How does a small helical protein hold on to a surface that is part oily and part polar? The site we are considering, on an archaeal deoxycytidine deaminase, mixes methionines and aromatic rings with histidines, an arginine and exposed backbone. A binder has to cover the nonpolar patches while finding partners for the polar groups it buries. Nothing here has been measured: both the structures and the effects on binding come from computation.

The target's sequence is: MFEPGSVVAEHITPVSEAQVQPNGVDLTAAAIYEQTEPGRIGTDGKTVGDRREIDADEGVFALAPGAYVLQYTETVHIPDGHVGFIYPRSSLMRNSCMLHTAVWDAGYEGKGEGLLEVHHEIEIEEDARVGQIVLADADHDDTYEGGYQGERIE

Our starting binder, 64 residues with two helices facing the site, is: HHDSESSSSLSEEERQELFRQSEQLAEQFEALLQQYNETGDPEISKQAFEVFAQMAAIERKLAQ

The predicted pose of the binder on its target:
Amino acid sequence: MFEPGSVVAEHITPVSEAQVQPNGVDLTAAAIYEQTEPGRIGTDGKTVGDRREIDADEGVFALAPGAYVLQYTETVHIPDGHVGFIYPRSSLMRNSCMLHTAVWDAGYEGKGEGLLEVHHEIEIEEDARVGQIVLADADHDDTYEGGYQGERIE
Amino acid sequence: HHDSESSSSLSEEERQELFRQSEQLAEQFEALLQQYNETGDPEISKQAFEVFAQMAAIERKLAQ
Repeated sequence: MFEPGSVVAEHITPVSEAQVQPNGVDLTAAAIYEQTEPGRIGTDGKTVGDRREIDADEGVFALAPGAYVLQYTETVHIPDGHVGFIYPRSSLMRNSCMLHTAVWDAGYEGKGEGLLEVHHEIEIEEDARVGQIVLADADHDDTYEGGYQGERIE
Repeated sequence: HHDSESSSSLSEEERQELFRQSEQLAEQFEALLQQYNETGDPEISKQAFEVFAQMAAIERKLAQ
């Protein structure tokens, strides 16, 4: 079961009425970073490379083509028995910009980050709505994950 | 895999098509969520997850 946006909003801070949609809550852009040093993925540990915060000039992030990390404004708590799904707003894709989808597990609490790929220069305002989060039941997720086609004989 | 099969860079036309497909998938995802809220049909929710997975696949192609 996917929850209505009013229920999703109960788990998000801050949230305004304008962010609440029928099926989810819009998330906004608080900060954008560019990685400046390599990270490392090891067999028993990982490090994130150094990064620089992109300055917003008069409240606007002006981005050249490249890969960035976008930090959302909102703190999200994924309640027990639920999974969060984040997907980009279509206006980004219309401007050759992709904010990657994400899946957040039950018990997660924090400000999320998303990979932002800019393929043509774009301006993004601070606090612009860039993605949406929806919440689904764990039973819903189990149905999807348990489905080998041969196991679901009708 | 990432290197060899994707060493042919995406043309601007191919990239524009992937963005168009991703936009369509996002619209389909929203429509399926609305249908699920109206029906409670688990087949609709399964379709929504499949569409979400397709959006993730487009993202990987664009990241090459």

Every mutation is in the binder, and each trial is compared with the working design, the best one so far.

We begin with Phe19→Leu/Glu59→Lys. Phe19, on the first helix, lies against the target's Met93, Ser96, Cys97, Met98 and His119. Glu59, on the second, touches the target's Met98 and His100 and hydrogen-bonds to Thr101, backbone included. The variant probably binds far worse, and the model cannot place it reliably. Lysine cannot accept hydrogen bonds as glutamate does, which may be the trouble, though this trial cannot separate the two mutations.

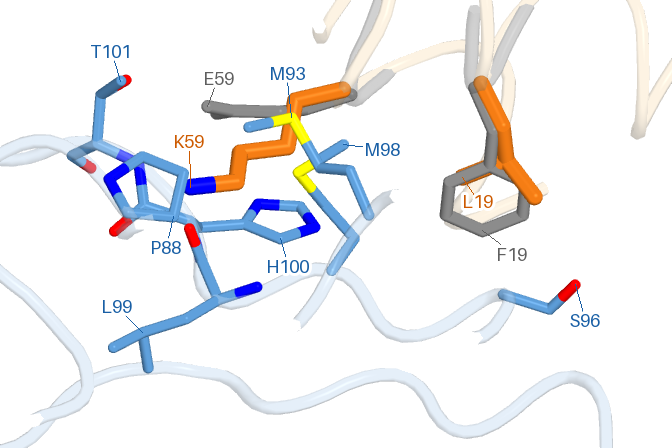
Phe19→Leu/Glu59→Lys laid onto the earlier pose near the target's Met93, Met98 and Thr101, with old side chains gray, new ones orange and target residues blue. The close-ups each come from a single predicted structure, whose polar contacts are dashed; the text follows the consensus of the predictions, so the two can differ.

Trial 2 is Arg15→Trp/Ala48→Glu. Arg15 hydrogen-bonds to the target's His119, and Ala48 rests on the target's Phe2. Bearing these substitutions, the binder is predicted to bind much less strongly, with no dependable pose. Replacing a flexible polar partner with a bulky ring could be costly, and so could pressing a charge against a phenyl group.

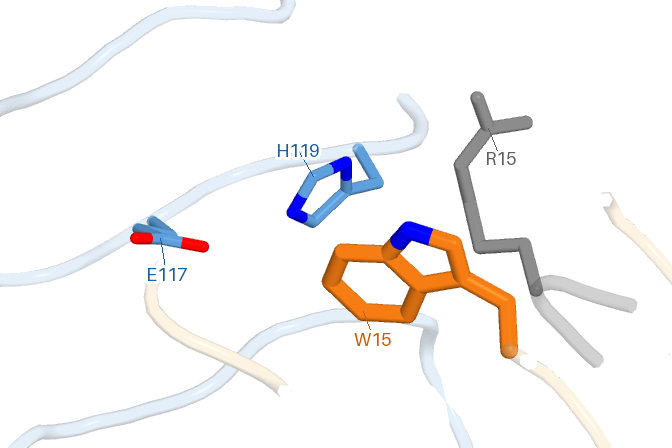
Arg15→Trp beside the target's Glu117 and His119.

Next comes Pro42→Lys/Phe49→Leu, on the second helix. Pro42 has no lasting contact, while Phe49 touches the target's Phe2, Phe85, Ala136, His140 and Tyr144. The prediction flags a possible affinity gain, and this becomes the working design. Lys42 makes no steady contact here either, and Leu49 keeps only the two target phenylalanines. The contacts do not explain the gain; perhaps leucine fits more comfortably, or losing proline helps the helix.

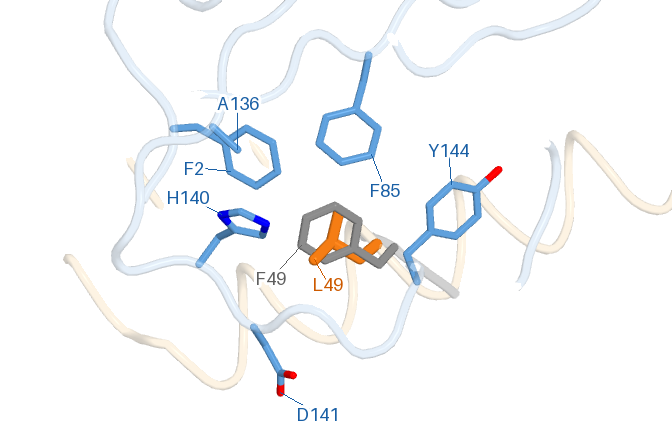
Phe49→Leu among the target's Phe2, Phe85, His140 and Tyr144.

In trial 4 we have Glu30→Ala/Leu33→Tyr. Glu30 hydrogen-bonds to the target's Tyr87, and Leu33 sits against the target's Phe2 and Asn23. With these in place, the modelled binder falls far behind the working design and finds no convincing position. Alanine cannot make that hydrogen bond, and tyrosine may be too large for its space. Either could account for the loss.

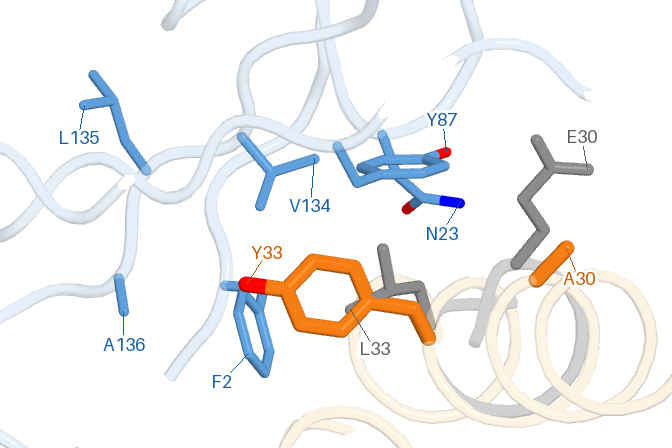
Glu30→Ala/Leu33→Tyr laid onto the earlier pose, near the target's Phe2, Asn23 and Tyr87.

Now consider Ser22→Leu/Glu23→Gln. Ser22 touches the target's Met93, while Glu23 lies against the target's Ser90 and Met93 and forms a salt bridge with Arg94. There is reason to expect much weaker binding. Leu22 reaches the target's Met98 as well, but neutral Gln23 gives up the salt bridge, and the binder's Gln16 loses its hydrogen bond to the target's Ser96. The missing charge may matter, as may crowding by the leucine.

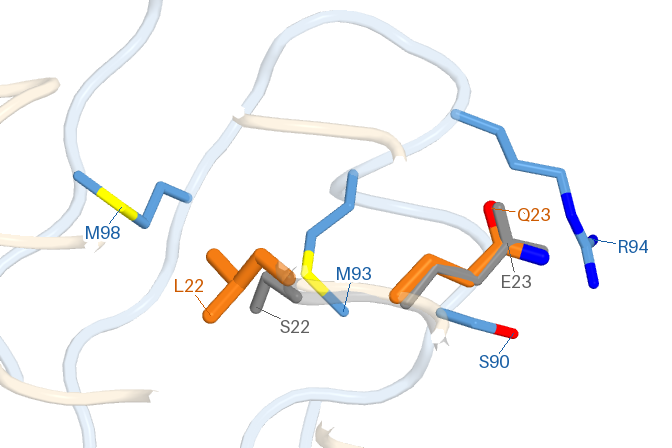
Ser22→Leu/Glu23→Gln facing the target's Ser90, Met93, Arg94 and Met98.

Trial 6 is a single mutation, Ala53→Ile, where the alanine touches the target's Tyr144. In its presence, predicted binding is diminished. The larger residue has no steady contact at all, and over on the first helix, Ser22 and Glu23 each lose one. A branched side chain may not fit here without shifting the binder.

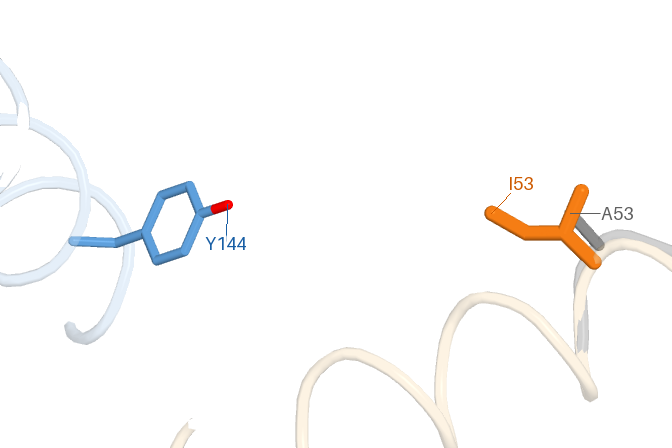
Ala53→Ile near the target's Tyr144.

We turn to Ser45→Leu/Glu59→Ser. Ser45 meets the target's Met1 and Phe2, and Glu59 is the hydrogen-bonding partner of the target's Thr101. This variant probably binds far worse, and its placement is uncertain. Serine is polar but likely too short to reach Thr101. That makes position 59 a suspect again, although the leucine may contribute.

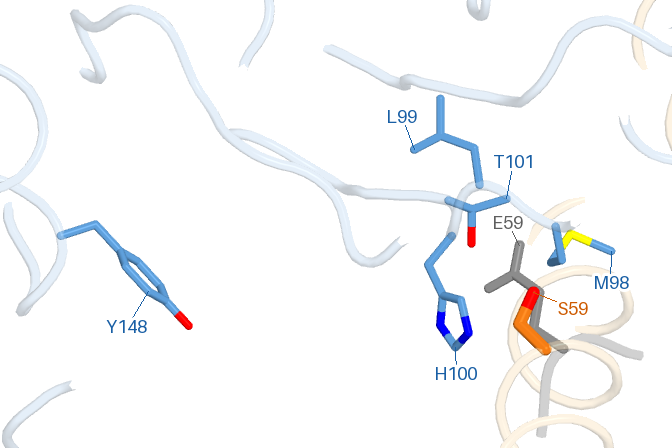
Glu59→Ser opposite the target's Met98, His100 and Thr101.

Trial 8 makes Ser45→Phe alone, at that same contact with the target's Met1 and Phe2. Bearing this substitution, the binder has essentially unchanged predicted strength, so we keep the serine. The ring adds the target's Ala136 to its neighbours, while the binder's Leu49 loses touch with the target's Phe2. Position 45 seems to have room for bulk, which points further toward Glu59→Ser as the cause of the previous loss.

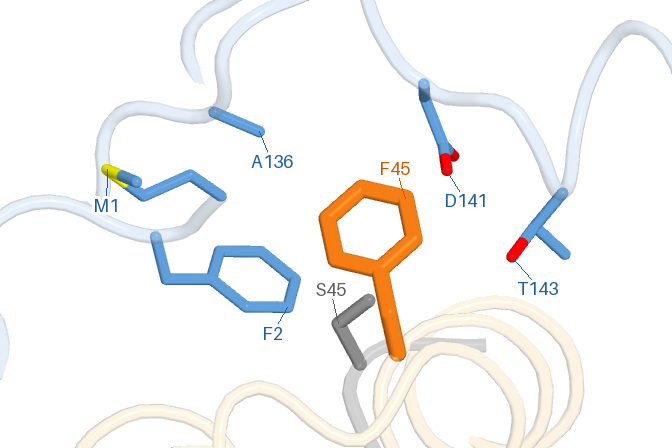
Ser45→Phe beside the target's Met1, Phe2 and Ala136.

Next is Ser22→Val/Asn37→Asp. Ser22 rests on the target's Met93, and Asn37 only grazes the target's Asn23. The prediction flags a possible affinity loss. Asp37 remains marginal, while Val22 adds a contact with the target's Met98 and the binder's Glu59 loses its own. Both larger residues tried at 22 reach that methionine and accompany a loss, so they may intrude, but neither comes alone.

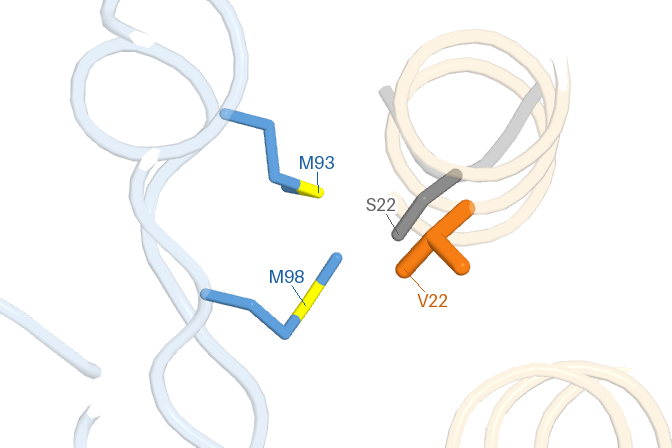
Ser22→Val next to the target's Met93 and Met98.

Trial 10 is Phe19→Leu/Glu59→Gln, changing the ring that covers the target's Met93, Met98 and their neighbours, and the acid that bonds to its Thr101. With these in place, the modelled binder roughly matches the working design, which stays. Leu19 retains only the target's Ser96 and Met98, while Gln59 preserves all of glutamate's contacts, hydrogen bonds included. Since leucine is tolerated here, lysine becomes the likelier culprit in trial 1, although the background differs. Position 59 seems to need reach and a hydrogen-bond acceptor more than a negative charge.

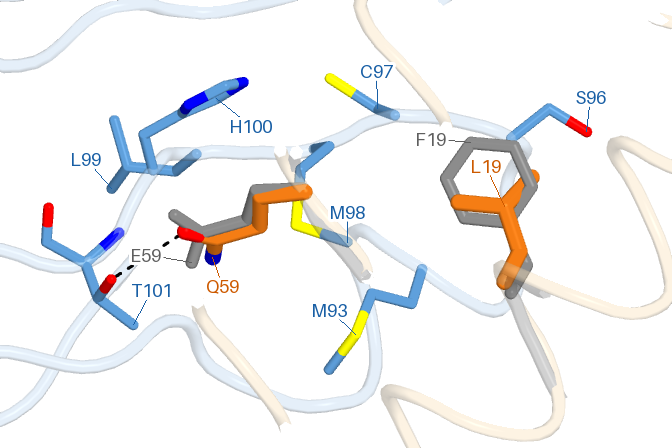
Phe19→Leu/Glu59→Gln with the target's Ser96, Met98, His100 and Thr101.

Then we have Leu33→Ile/Phe52→Leu. Leu33 touches the target's Phe2 and Asn23, and Phe52 lies across the target's Phe85, Ile86 and Thr101. There is reason to expect far weaker binding, and no trustworthy pose emerges. Leucine may fail to fill the space of a flat ring, though isoleucine's different shape could also play a part.

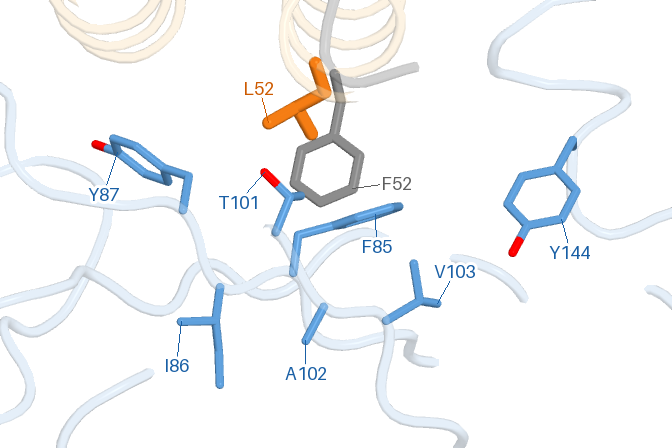
Phe52→Leu against the target's Phe85, Ile86 and Thr101.

Trial 12 is Tyr36→Asn. The tyrosine covers the target's Met1 and Phe2 and hydrogen-bonds to the backbone of Met1. In the presence of asparagine, computed binding is enhanced, and we carry this mutation forward. Asn36 still touches the target's Phe2 and now bonds to that residue's backbone, while the binder's Gln34 gains a hydrogen bond to the target's Asn23. A short amide plausibly lets this end of the helix settle against the target's N-terminal loop.

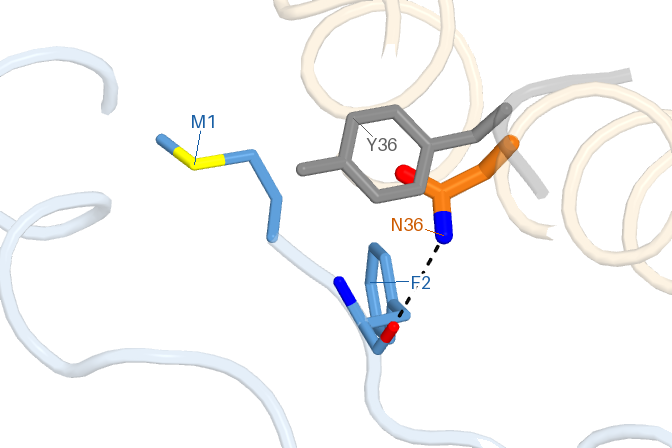
Tyr36→Asn at the target's Met1 and Phe2.

Now take Phe52→Trp/Leu62→Tyr. Phe52 spans the target's Phe85, Ile86 and Thr101, and Leu62 touches the target's Met98. The variant probably binds much worse. On the target, Trp52 trades Ile86 for Ala102 and Val103, and Tyr62 adds Glu117, while the binder's Glu59 slips off Met98. A smaller and a larger residue at 52 have both accompanied large losses, suggesting a space suited to phenylalanine, though neither mutation is isolated.

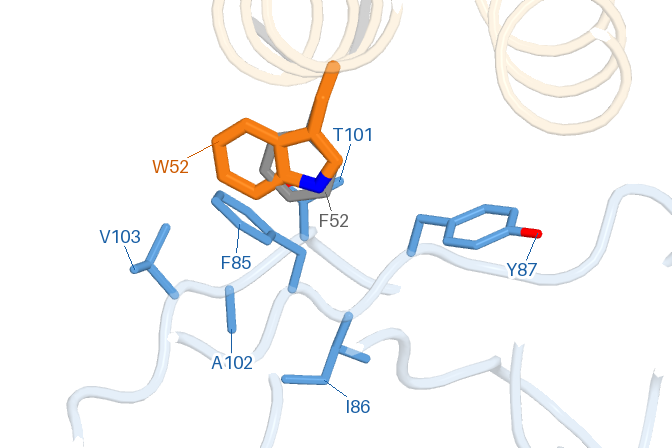
Phe52→Trp among the target's Phe85, Ile86, Thr101, Ala102 and Val103.

Trial 14 brings Ala26→Val/Leu33→Val. Ala26 hardly reaches the target's Tyr87 and Met93, and Leu33 meets the target's Phe2 and Asn23. Bearing both valines, the binder is predicted to bind more strongly, and it becomes the working design. Val26 now sits against Tyr87 and Met93, Val33 keeps leucine's partners, and the binder's Asn37 gains a hydrogen bond to the backbone of the target's Phe2. Filling one gap while trimming bulk two turns along may seat the helix better, but the credit belongs to the pair.

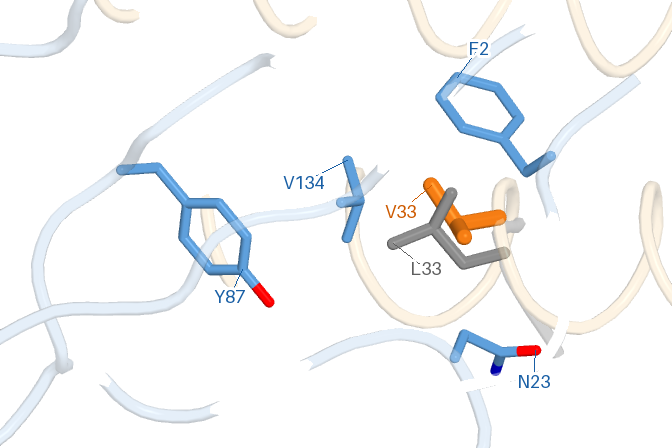
Leu33→Val near the target's Phe2, Asn23 and Tyr87.

Next comes Gln34→Asn/Asn37→Ile. Gln34 hydrogen-bonds to the target's Asn23, and Asn37 to the backbone of the target's Phe2. The prediction flags this as possibly neutral for affinity, so the working design stands. Both hydrogen bonds go, but Asn34 still touches Asn23, and Ile37 spreads over the target's Phe2, Glu3, Pro4 and Asn23. The added packing may offset the lost polar contacts.

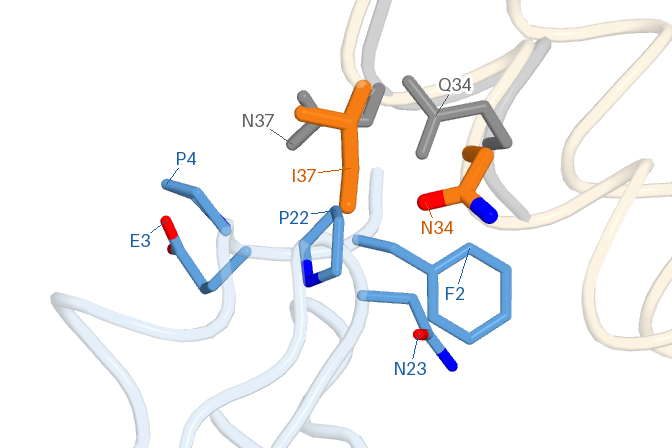
Gln34→Asn/Asn37→Ile along the target's Phe2, Glu3, Pro4 and Asn23.

Trial 16 is Lys42→Gln/Leu62→Phe. In the working design, Lys42 now touches the target's His140, and Leu62 its Met98. With these mutations in place, the modelled binder is about level with the working design, and we do not adopt them. Gln42 has no steady contact, while Phe62 keeps Met98 and adds the target's His119. A ring seems acceptable at 62, which casts more suspicion on the tryptophan in trial 13, although tyrosine's hydroxyl is not cleared.

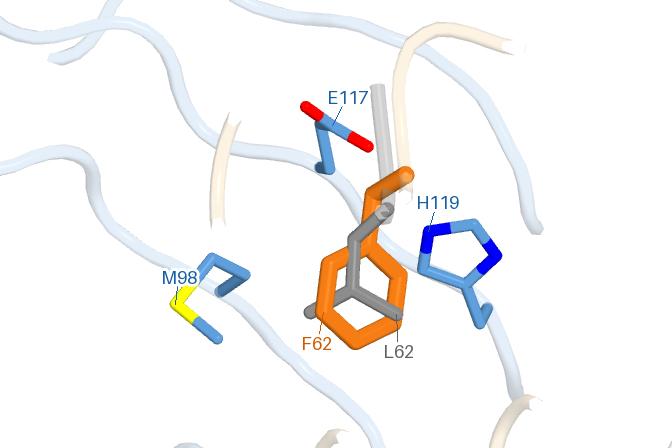
Leu62→Phe beside the target's Met98, Glu117 and His119.

The best design overall is therefore that of trial 14, carrying Ala26→Val/Leu33→Val/Tyr36→Asn/Pro42→Lys/Phe49→Leu. It is predicted to bind far better than the start, with a confidently modelled interface.

Its sequence is: HHDSESSSSLSEEERQELFRQSEQLVEQFEALVQQNNETGDKEISKQALEVFAQMAAIERKLAQ

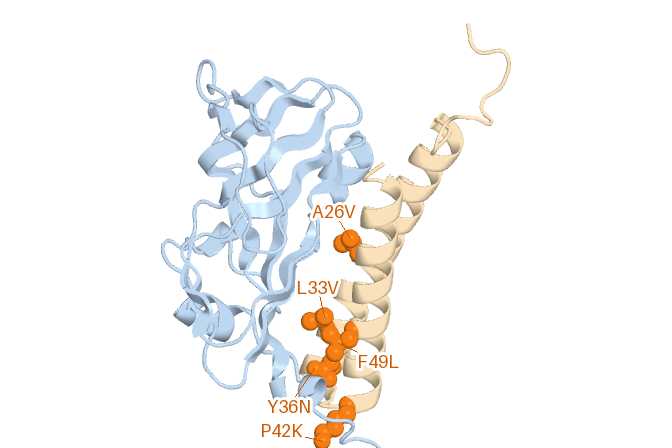
The final complex, with the target pale blue, the binder pale orange and the side chains that differ from the start as orange spheres.

So what does this target want? The predictions favor a closely fitted nonpolar core: on the binder, phenylalanine at 52 and leucine at 49 against the target's Phe85, phenylalanine or leucine at 19 over its Met98, and valines at 26 and 33 against its Tyr87 and Phe2, with Phe29 also on Tyr87.

Around that core they favor polar groups of the right length: glutamate or glutamine at 59 for the target's Thr101, and asparagine at 36 for the backbone of its Phe2. The binder's Arg15, Glu23 and Glu30, facing the target's His119, Arg94 and Tyr87, look worth keeping, though each was changed only in a pair. Positions 34, 37, 45 and 62 seem more forgiving.

The predictions argue against isoleucine at 53 and, less directly, against lysine or serine at 59, resizing 52, enlarging 22 or 33, and putting an acid at 48. On this surface, they favor side chains that fit over those that merely touch more of the target.